# A minibinder against a bleomycin resistance protein

A tyrosine next to a proline in a loop marks this site on the bleomycin resistance protein from Alphaproteobacteria. Beside it lie strands rich in aromatic side chains. The binding effects described here may be plausible, but they and the structures are computed, not measured.

Target: MMGREMAKPVIEDAVAIVPVRHITRTMDFYADVLGFERRSVSEDNSFAIAVHGPAAIHFVSCDDDEALGATANNISIYLWVREVDELFGSLKPKLDMLPEGRVRPPFDQPYGMWEFHVKDPDGCLLFFGENCTED

Starting binder, 74 residues: LITLEEVKALARQLFELEAELPDFGGEERRARHRAVAEWGMSLWRKAENDGFTAEEIQAIYQEIHDKVAAEVAQ

Backbone model:
Amino acid sequence: MMGREMAKPVIEDAVAIVPVRHITRTMDFYADVLGFERRSVSEDNSFAIAVHGPAAIHFVSCDDDEALGATANNISIYLWVREVDELFGSLKPKLDMLPEGRVRPPFDQPYGMWEFHVKDPDGCLLFFGENCTED
Amino acid sequence: LITLEEVKALARQLFELEAELPDFGGEERRARHRAVAEWGMSLWRKAENDGFTAEEIQAIYQEIHDKVAAEVAQ
Repeated sequence: MMGREMAKPVIEDAVAIVPVRHITRTMDFYADVLGFERRSVSEDNSFAIAVHGPAAIHFVSCDDDEALGATANNISIYLWVREVDELFGSLKPKLDMLPEGRVRPPFDQPYGMWEFHVKDPDGCLLFFGENCTED
Repeated sequence: LITLEEVKALARQLFELEAELPDFGGEERRARHRAVAEWGMSLWRKAENDGFTAEEIQAIYQEIHDKVAAEVAQ
């Protein structure tokens, strides 16, 4: 090179965008039920970002009902949590209001995680998990 | 649609990968364990979408985990 040590190429991050039917409904669910904060919502309601601490989930509106149904029901997100029991307990009053089948309370996952599950309004299955042991 | 035998076979692969995790190793062990958990999530979602109940999936995961763990301990 150019007499200066070249930095090795690295992909530092990845951004996936979750399609949803209604940006406002999604952001209300993540904020009011799951305790996320609204980081941004575009003026035309075509995209939004919800955050919880360092975690962020990106959303884009989808007008195609058939495509949305096929895609959203197959999306899952693993959320790495500290203090799953405290988080679940804080959310429980709102989670208890959700339709049957939307929530699975914390349980021992045999692959060594303490997990609870929530389905969002578009069928995205969220895994909230923490390691059972600190090794 | 995924069958019971296919769920069991994939769960076995999942738990064989878990059994290969080092006993310690700090950040590398944690990263590999996260990949195992993410595979576990993927199989869980596939099985649930294909008609397995969460209780059935949990029971299969436990059964296959215990079998793999016993084989590794021999």

The binder's helix 2 lies across the target's strands, while helices 1 and 3 meet the loop at target P110 and Y111.

## 1. F15W/E18G

Relative to the starting design, F15W/E18G is predicted to bind worse. In helix 1, F15 rests against target P110 and Y111, and E18 against Y111. The mutant cannot be placed reliably on the target, so its contacts are unknown, and neither mutation can be blamed alone. Both are dropped.

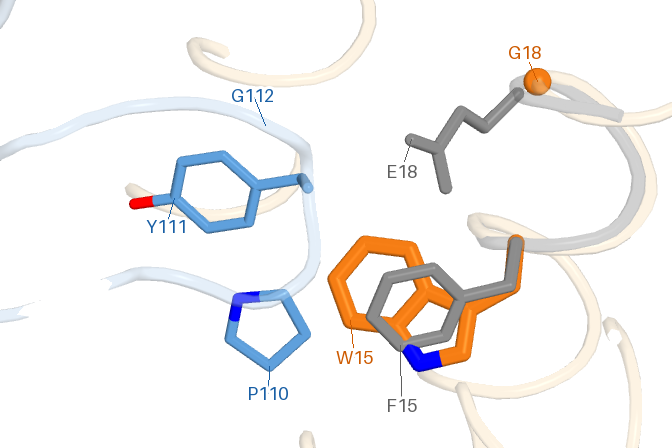
F15W/E18G near target P110, Y111 and G112, with old side chains gray, new ones orange and target residues blue. In every panel, a dashed line is a polar contact in that particular model; some don't hold up in repeat predictions, and the text doesn't count them.

## 2. R45H

The R45H mutant is expected to bind about as strongly as the start. In helix 2, R45 hydrogen-bonds to target S76 and the backbone of N73, I75 and G123. Histidine loses the G123 bond and a contact with target L125 but keeps the other bonds, which may be enough. R45 stays.

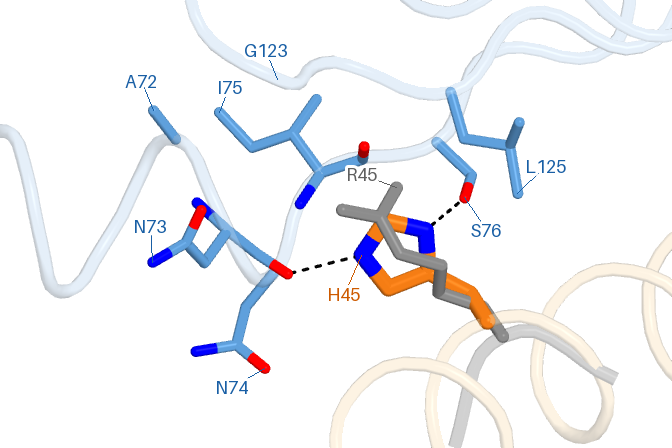
R45H with target N73, I75, S76 and G123.

## 3. W44H

W44H is predicted to leave binding about unchanged. W44, in helix 2, lies against target F107, Q109, H117 and F127. The smaller histidine reaches only F127, and binder A54 and E55 lose hold of target R104. The contacts do not explain why this is tolerated. W44 stays.

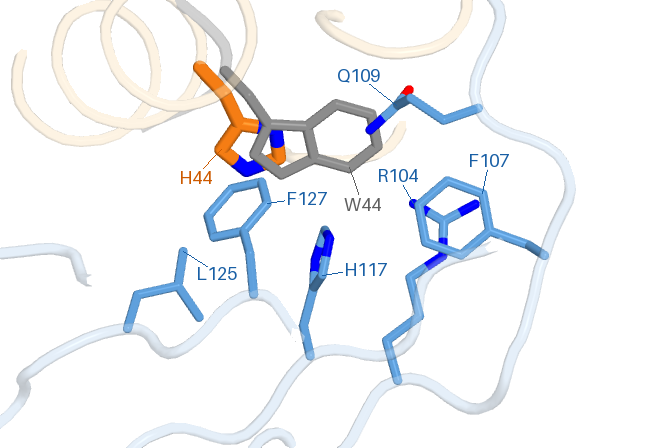
W44H with target F107, Q109, H117 and F127.

## 4. E55D

E55D is computed to favor complex formation. Both acids form a salt bridge from helix 3 to target R104, and binder R45 now also packs against target N73. Aspartate is shorter and less flexible, so it may hold the bridge at a lower entropic cost. This mutant becomes the best design so far.

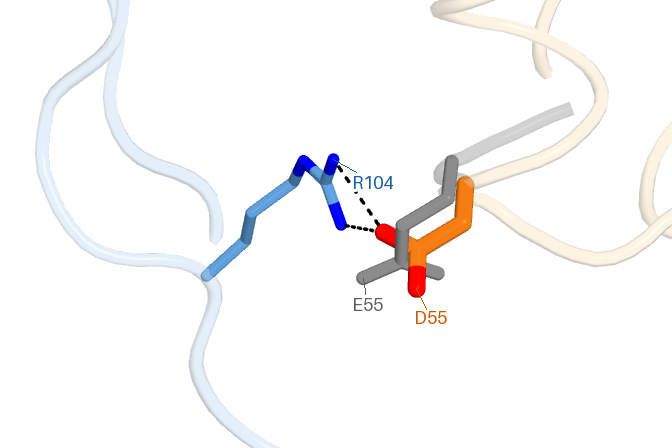
E55D beside target R104.

## 5. R34L

Following R34L, the binder is expected to bind far more weakly. R34, in helix 2, leans on target W80. Leucine keeps W80 and adds Y78, but binder H33 loses its hydrogen bond to the target Y111 backbone, and binder A37 leaves W80. The branched side chain may shift how the helix sits. R34 is retained.

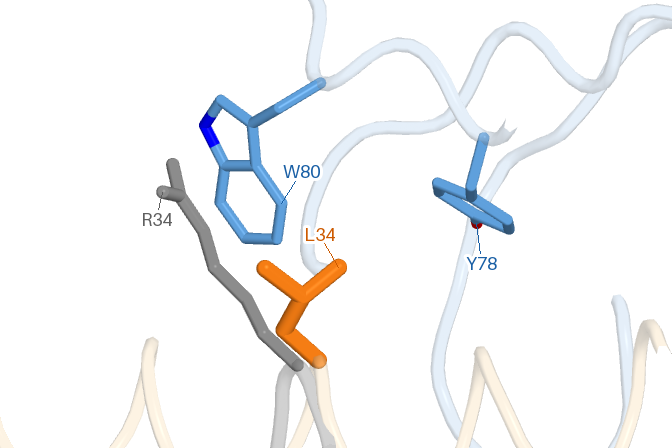
R34L with target Y78 and W80.

## 6. R30K

Relative to the best design so far, R30K is predicted to bind about the same. Neither side chain at this helix 2 position makes lasting contact with the target, and the charge is conserved. Binder N49 loses its bond to the target N73 backbone at no apparent cost. The mutation is not kept.

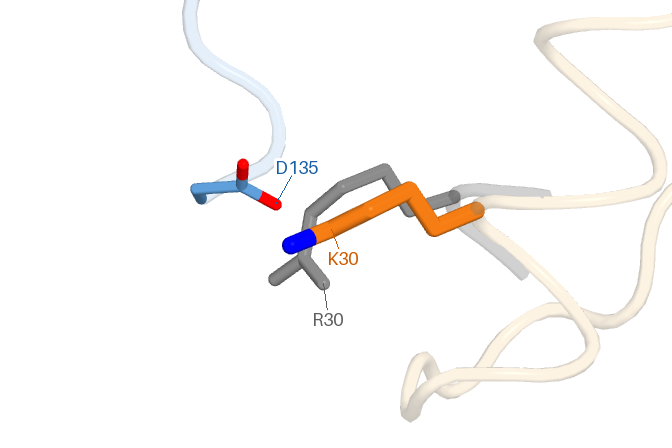
R30K with target D135.

## 7. R29L/W44Y

The R29L/W44Y mutant is expected to bind much less strongly. In helix 2, R29 grazes target T133, whereas leucine has no stable contact. Y44 keeps target H117 and F127 and adds L125, but gives up F107 and Q109. Binder H33 also loses hydrogen bonds to target Y111 and N131. Either mutation could be responsible, and both are dropped.

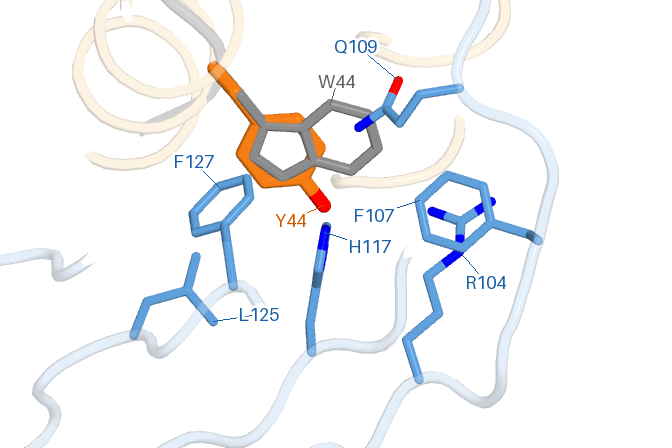
W44Y with target F107, Q109, H117, L125 and F127.

## 8. M41W/R45N

M41W/R45N is predicted to weaken binding greatly. M41, in helix 2, lies over target S76, I77, Y78 and F127. Tryptophan leaves S76 and I77, extends toward W80 and M113, and hydrogen-bonds to Y111 and E115. The short N45 bonds to the target N74 backbone but loses all of arginine's hydrogen bonds. Added bulk, lost reach or both may be the cause, and neither mutation is kept.

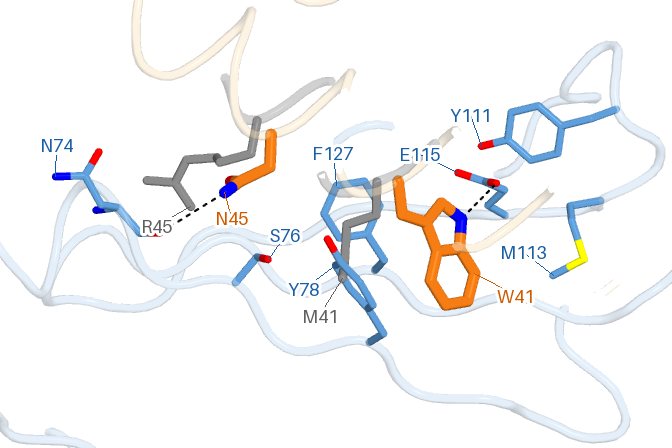
M41W/R45N with target N74, S76, Y78, Y111, E115 and F127.

## 9. R34K

R34K is expected to leave complex formation essentially unaffected. Lysine lies against target W80 just as arginine does. Set beside the leucine result, this suggests that a long, flexible, positive side chain suits the electron-rich indole ring. R34 stays.

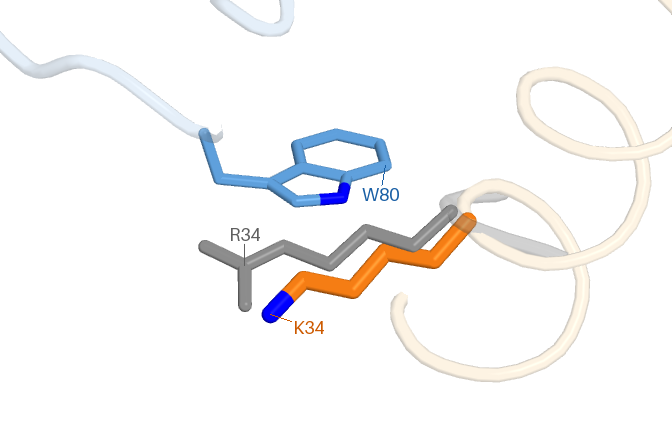
R34K beside target W80.

## 10. R45K

Following R45K, modelled binding is far weaker. Lysine still bonds to target N73 and S76 but loses the backbone bonds to I75 and G123. Binder E18 also leaves target Y111, and binder A37 leaves target Y78 and W80. Since the tolerated histidine keeps the I75 bond, hydrogen-bond geometry may matter more here than charge. R45 is retained.

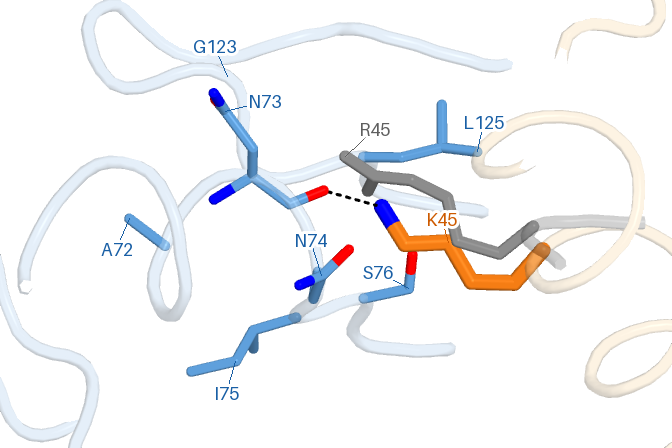
R45K with target N73, I75, S76 and G123.

## 11. A54I

Compared with the best design so far, A54I is predicted to bind worse. Both residues touch target R104 from helix 3, but in the mutant binder D55 loses its salt bridge to that arginine. The bulky, branched isoleucine may push the charged pair apart. It is not carried forward.

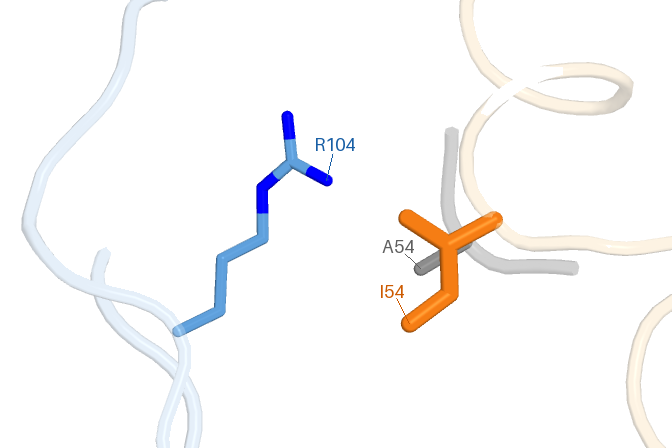
A54I beside target R104.

## 12. G26R

The G26R mutant is computed to bind about as strongly as the best design so far. G26 sits in a binder loop without lasting target contact, and arginine only brushes target E134. Opposite charges meeting so loosely would be expected to add little. G26 stays.

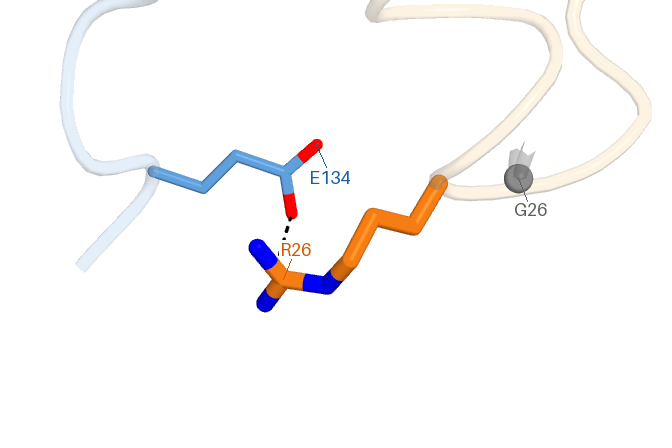
G26R near target E134, with the old binder laid onto the new pose.

## 13. W44Y/Q62K

W44Y/Q62K greatly weakens predicted binding. Y44 again trades target F107 and Q109 for L125. In helix 3, Q62 rests on target P110, which lysine hardly reaches. The recurrence casts suspicion on Y44, but it is never tested alone, and histidine loses F107 and Q109 without penalty. Both mutations are dropped.

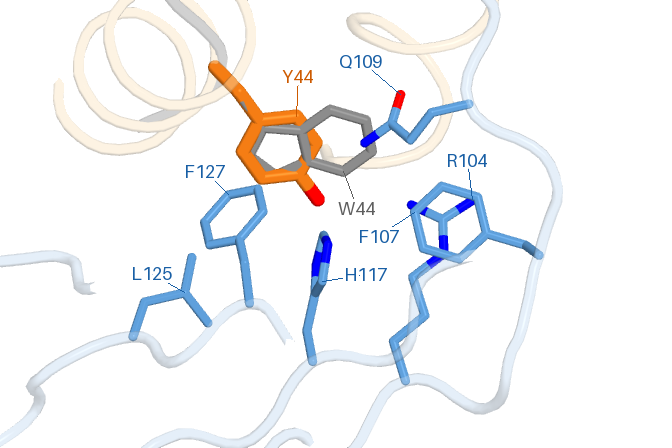
W44Y among target F107, Q109, H117, L125 and F127.

## 14. E18Y

E18Y is predicted to favor complex formation. From helix 1, glutamate touches only target Y111, while tyrosine covers both Y111 and G112. A broad, uncharged ring plausibly suits this aromatic side chain and glycine backbone better than a carboxylate, which is costly to shield from water. Y18 joins D55 in the best design so far.

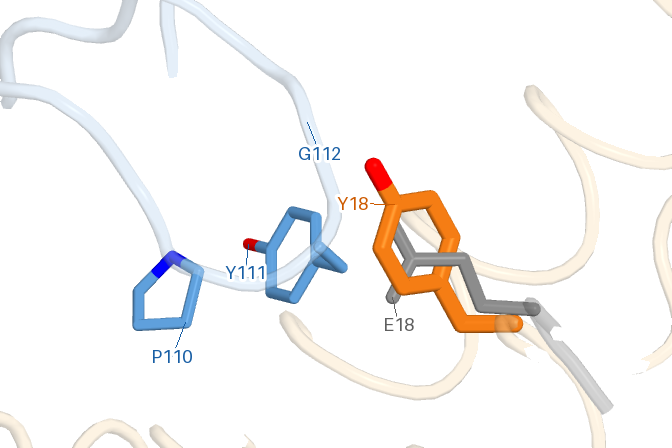
E18Y with target P110, Y111 and G112.

## 15. Y18Q/K67E

Following Y18Q/K67E, the binder is expected to bind more weakly. Q18 touches target Y111 and bonds to its backbone but gives up G112, while binder H33 loses its own bond to that backbone. Position 67, in helix 3, has no stable target contact either way. The contacts point toward position 18, though the charge reversal may contribute. Neither mutation is kept.

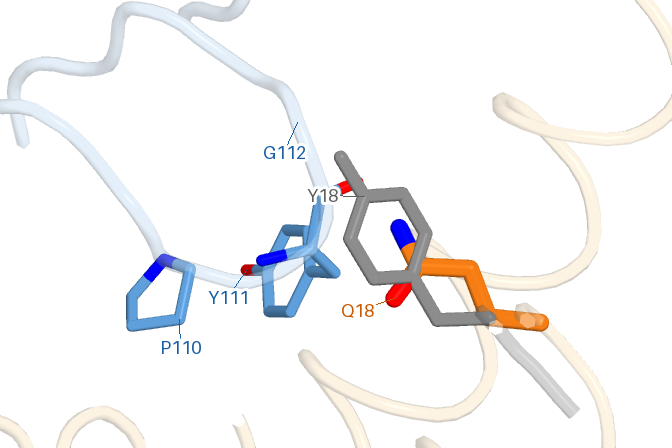
Y18Q with target P110, Y111 and G112.

## 16. A37V/A54P

Relative to the best design so far, A37V/A54P is predicted to bind better. In helix 2, V37 meets the same target residues as alanine (Y78, W80, Y111 and M113) and may fill this hydrophobic pocket more fully. P54 stays against target R104 and, unlike isoleucine, leaves the salt bridge from binder D55 intact. The gain cannot be assigned to either mutation, and both are carried forward.

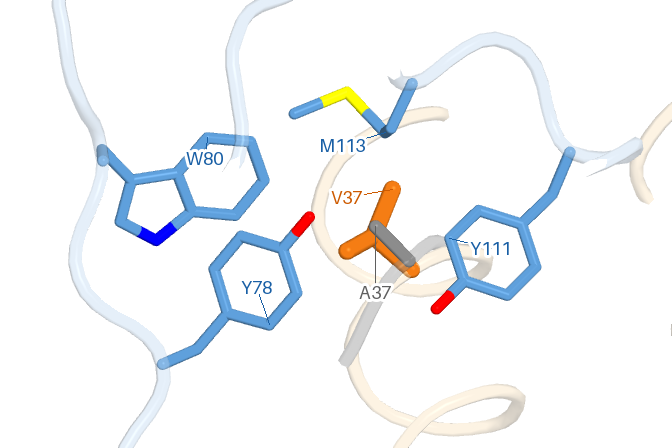
A37V among target Y78, W80, Y111 and M113.

## 17. Q58W

The Q58W mutant is expected to bind about as strongly as the best design so far. Q58, in helix 3, touches target F107 and hydrogen-bonds to R104. Tryptophan keeps F107 and bonds to the target D108 backbone instead, apparently an even exchange. Q58 stays.

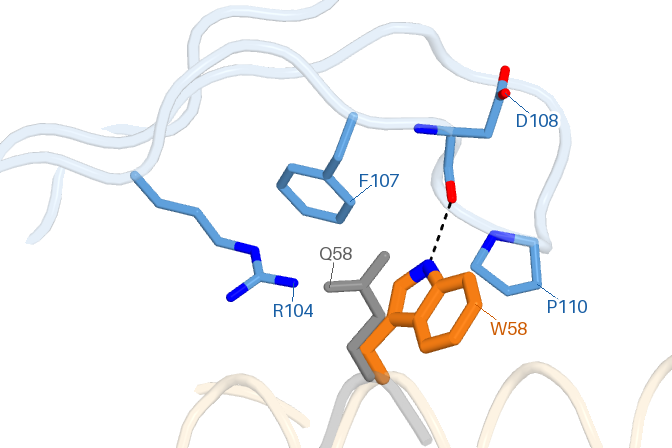
Q58W with target R104, F107, D108 and P110.

## 18. F15K

F15K is predicted to weaken binding. F15 lays its ring against target P110 and Y111, whereas lysine only grazes P110. Binder R29 also loses a hydrogen bond to target T133. A flexible, charged chain seems a poor replacement for ring-on-ring packing. F15 is retained.

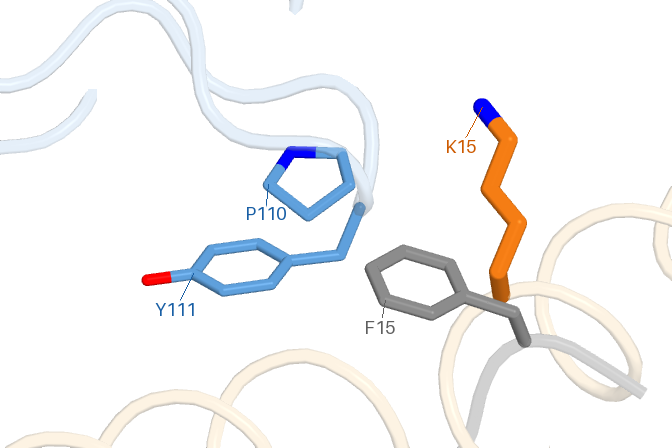
F15K with target P110 and Y111.

## The best design and what the target wants

The best design overall is mutant 16, which carries E18Y/A37V/A54P/E55D and is predicted to bind far better than the start.

Final binder: LITLEEVKALARQLFELYAELPDFGGEERRARHRAVVEWGMSLWRKAENDGFTPDEIQAIYQEIHDKVAAEVAQ

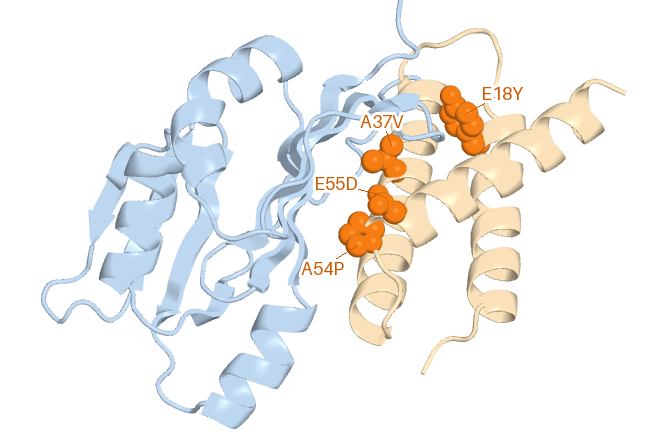
The final complex, with the target pale blue, the binder pale orange and side chains that differ from the start as orange spheres.

At the target's P110 and Y111 loop, the predictions favor aromatic rings at binder positions 15 and 18, supported by Y61 and by H33's hydrogen bond to the target backbone. At target R104, they favor a short acid at binder position 55 beside a compact alanine or proline at 54.

Along binder helix 2, they favor arginine or lysine at 34 against target W80, and a small hydrophobic residue at 37, valine in the best design. Binder M41 and W44 cover the target's strands, with histidine tolerated at 44. Position 45 does best with arginine or histidine, each able to bond to the target backbone at both N73 and I75.

The predictions argue against lysine at binder positions 15 and 45, leucine at 34 and isoleucine at 54. Tyrosine at 44 is suspect, as are the pairs F15W/E18G, M41W/R45N and Y18Q/K67E, though none of these mutations is tested alone.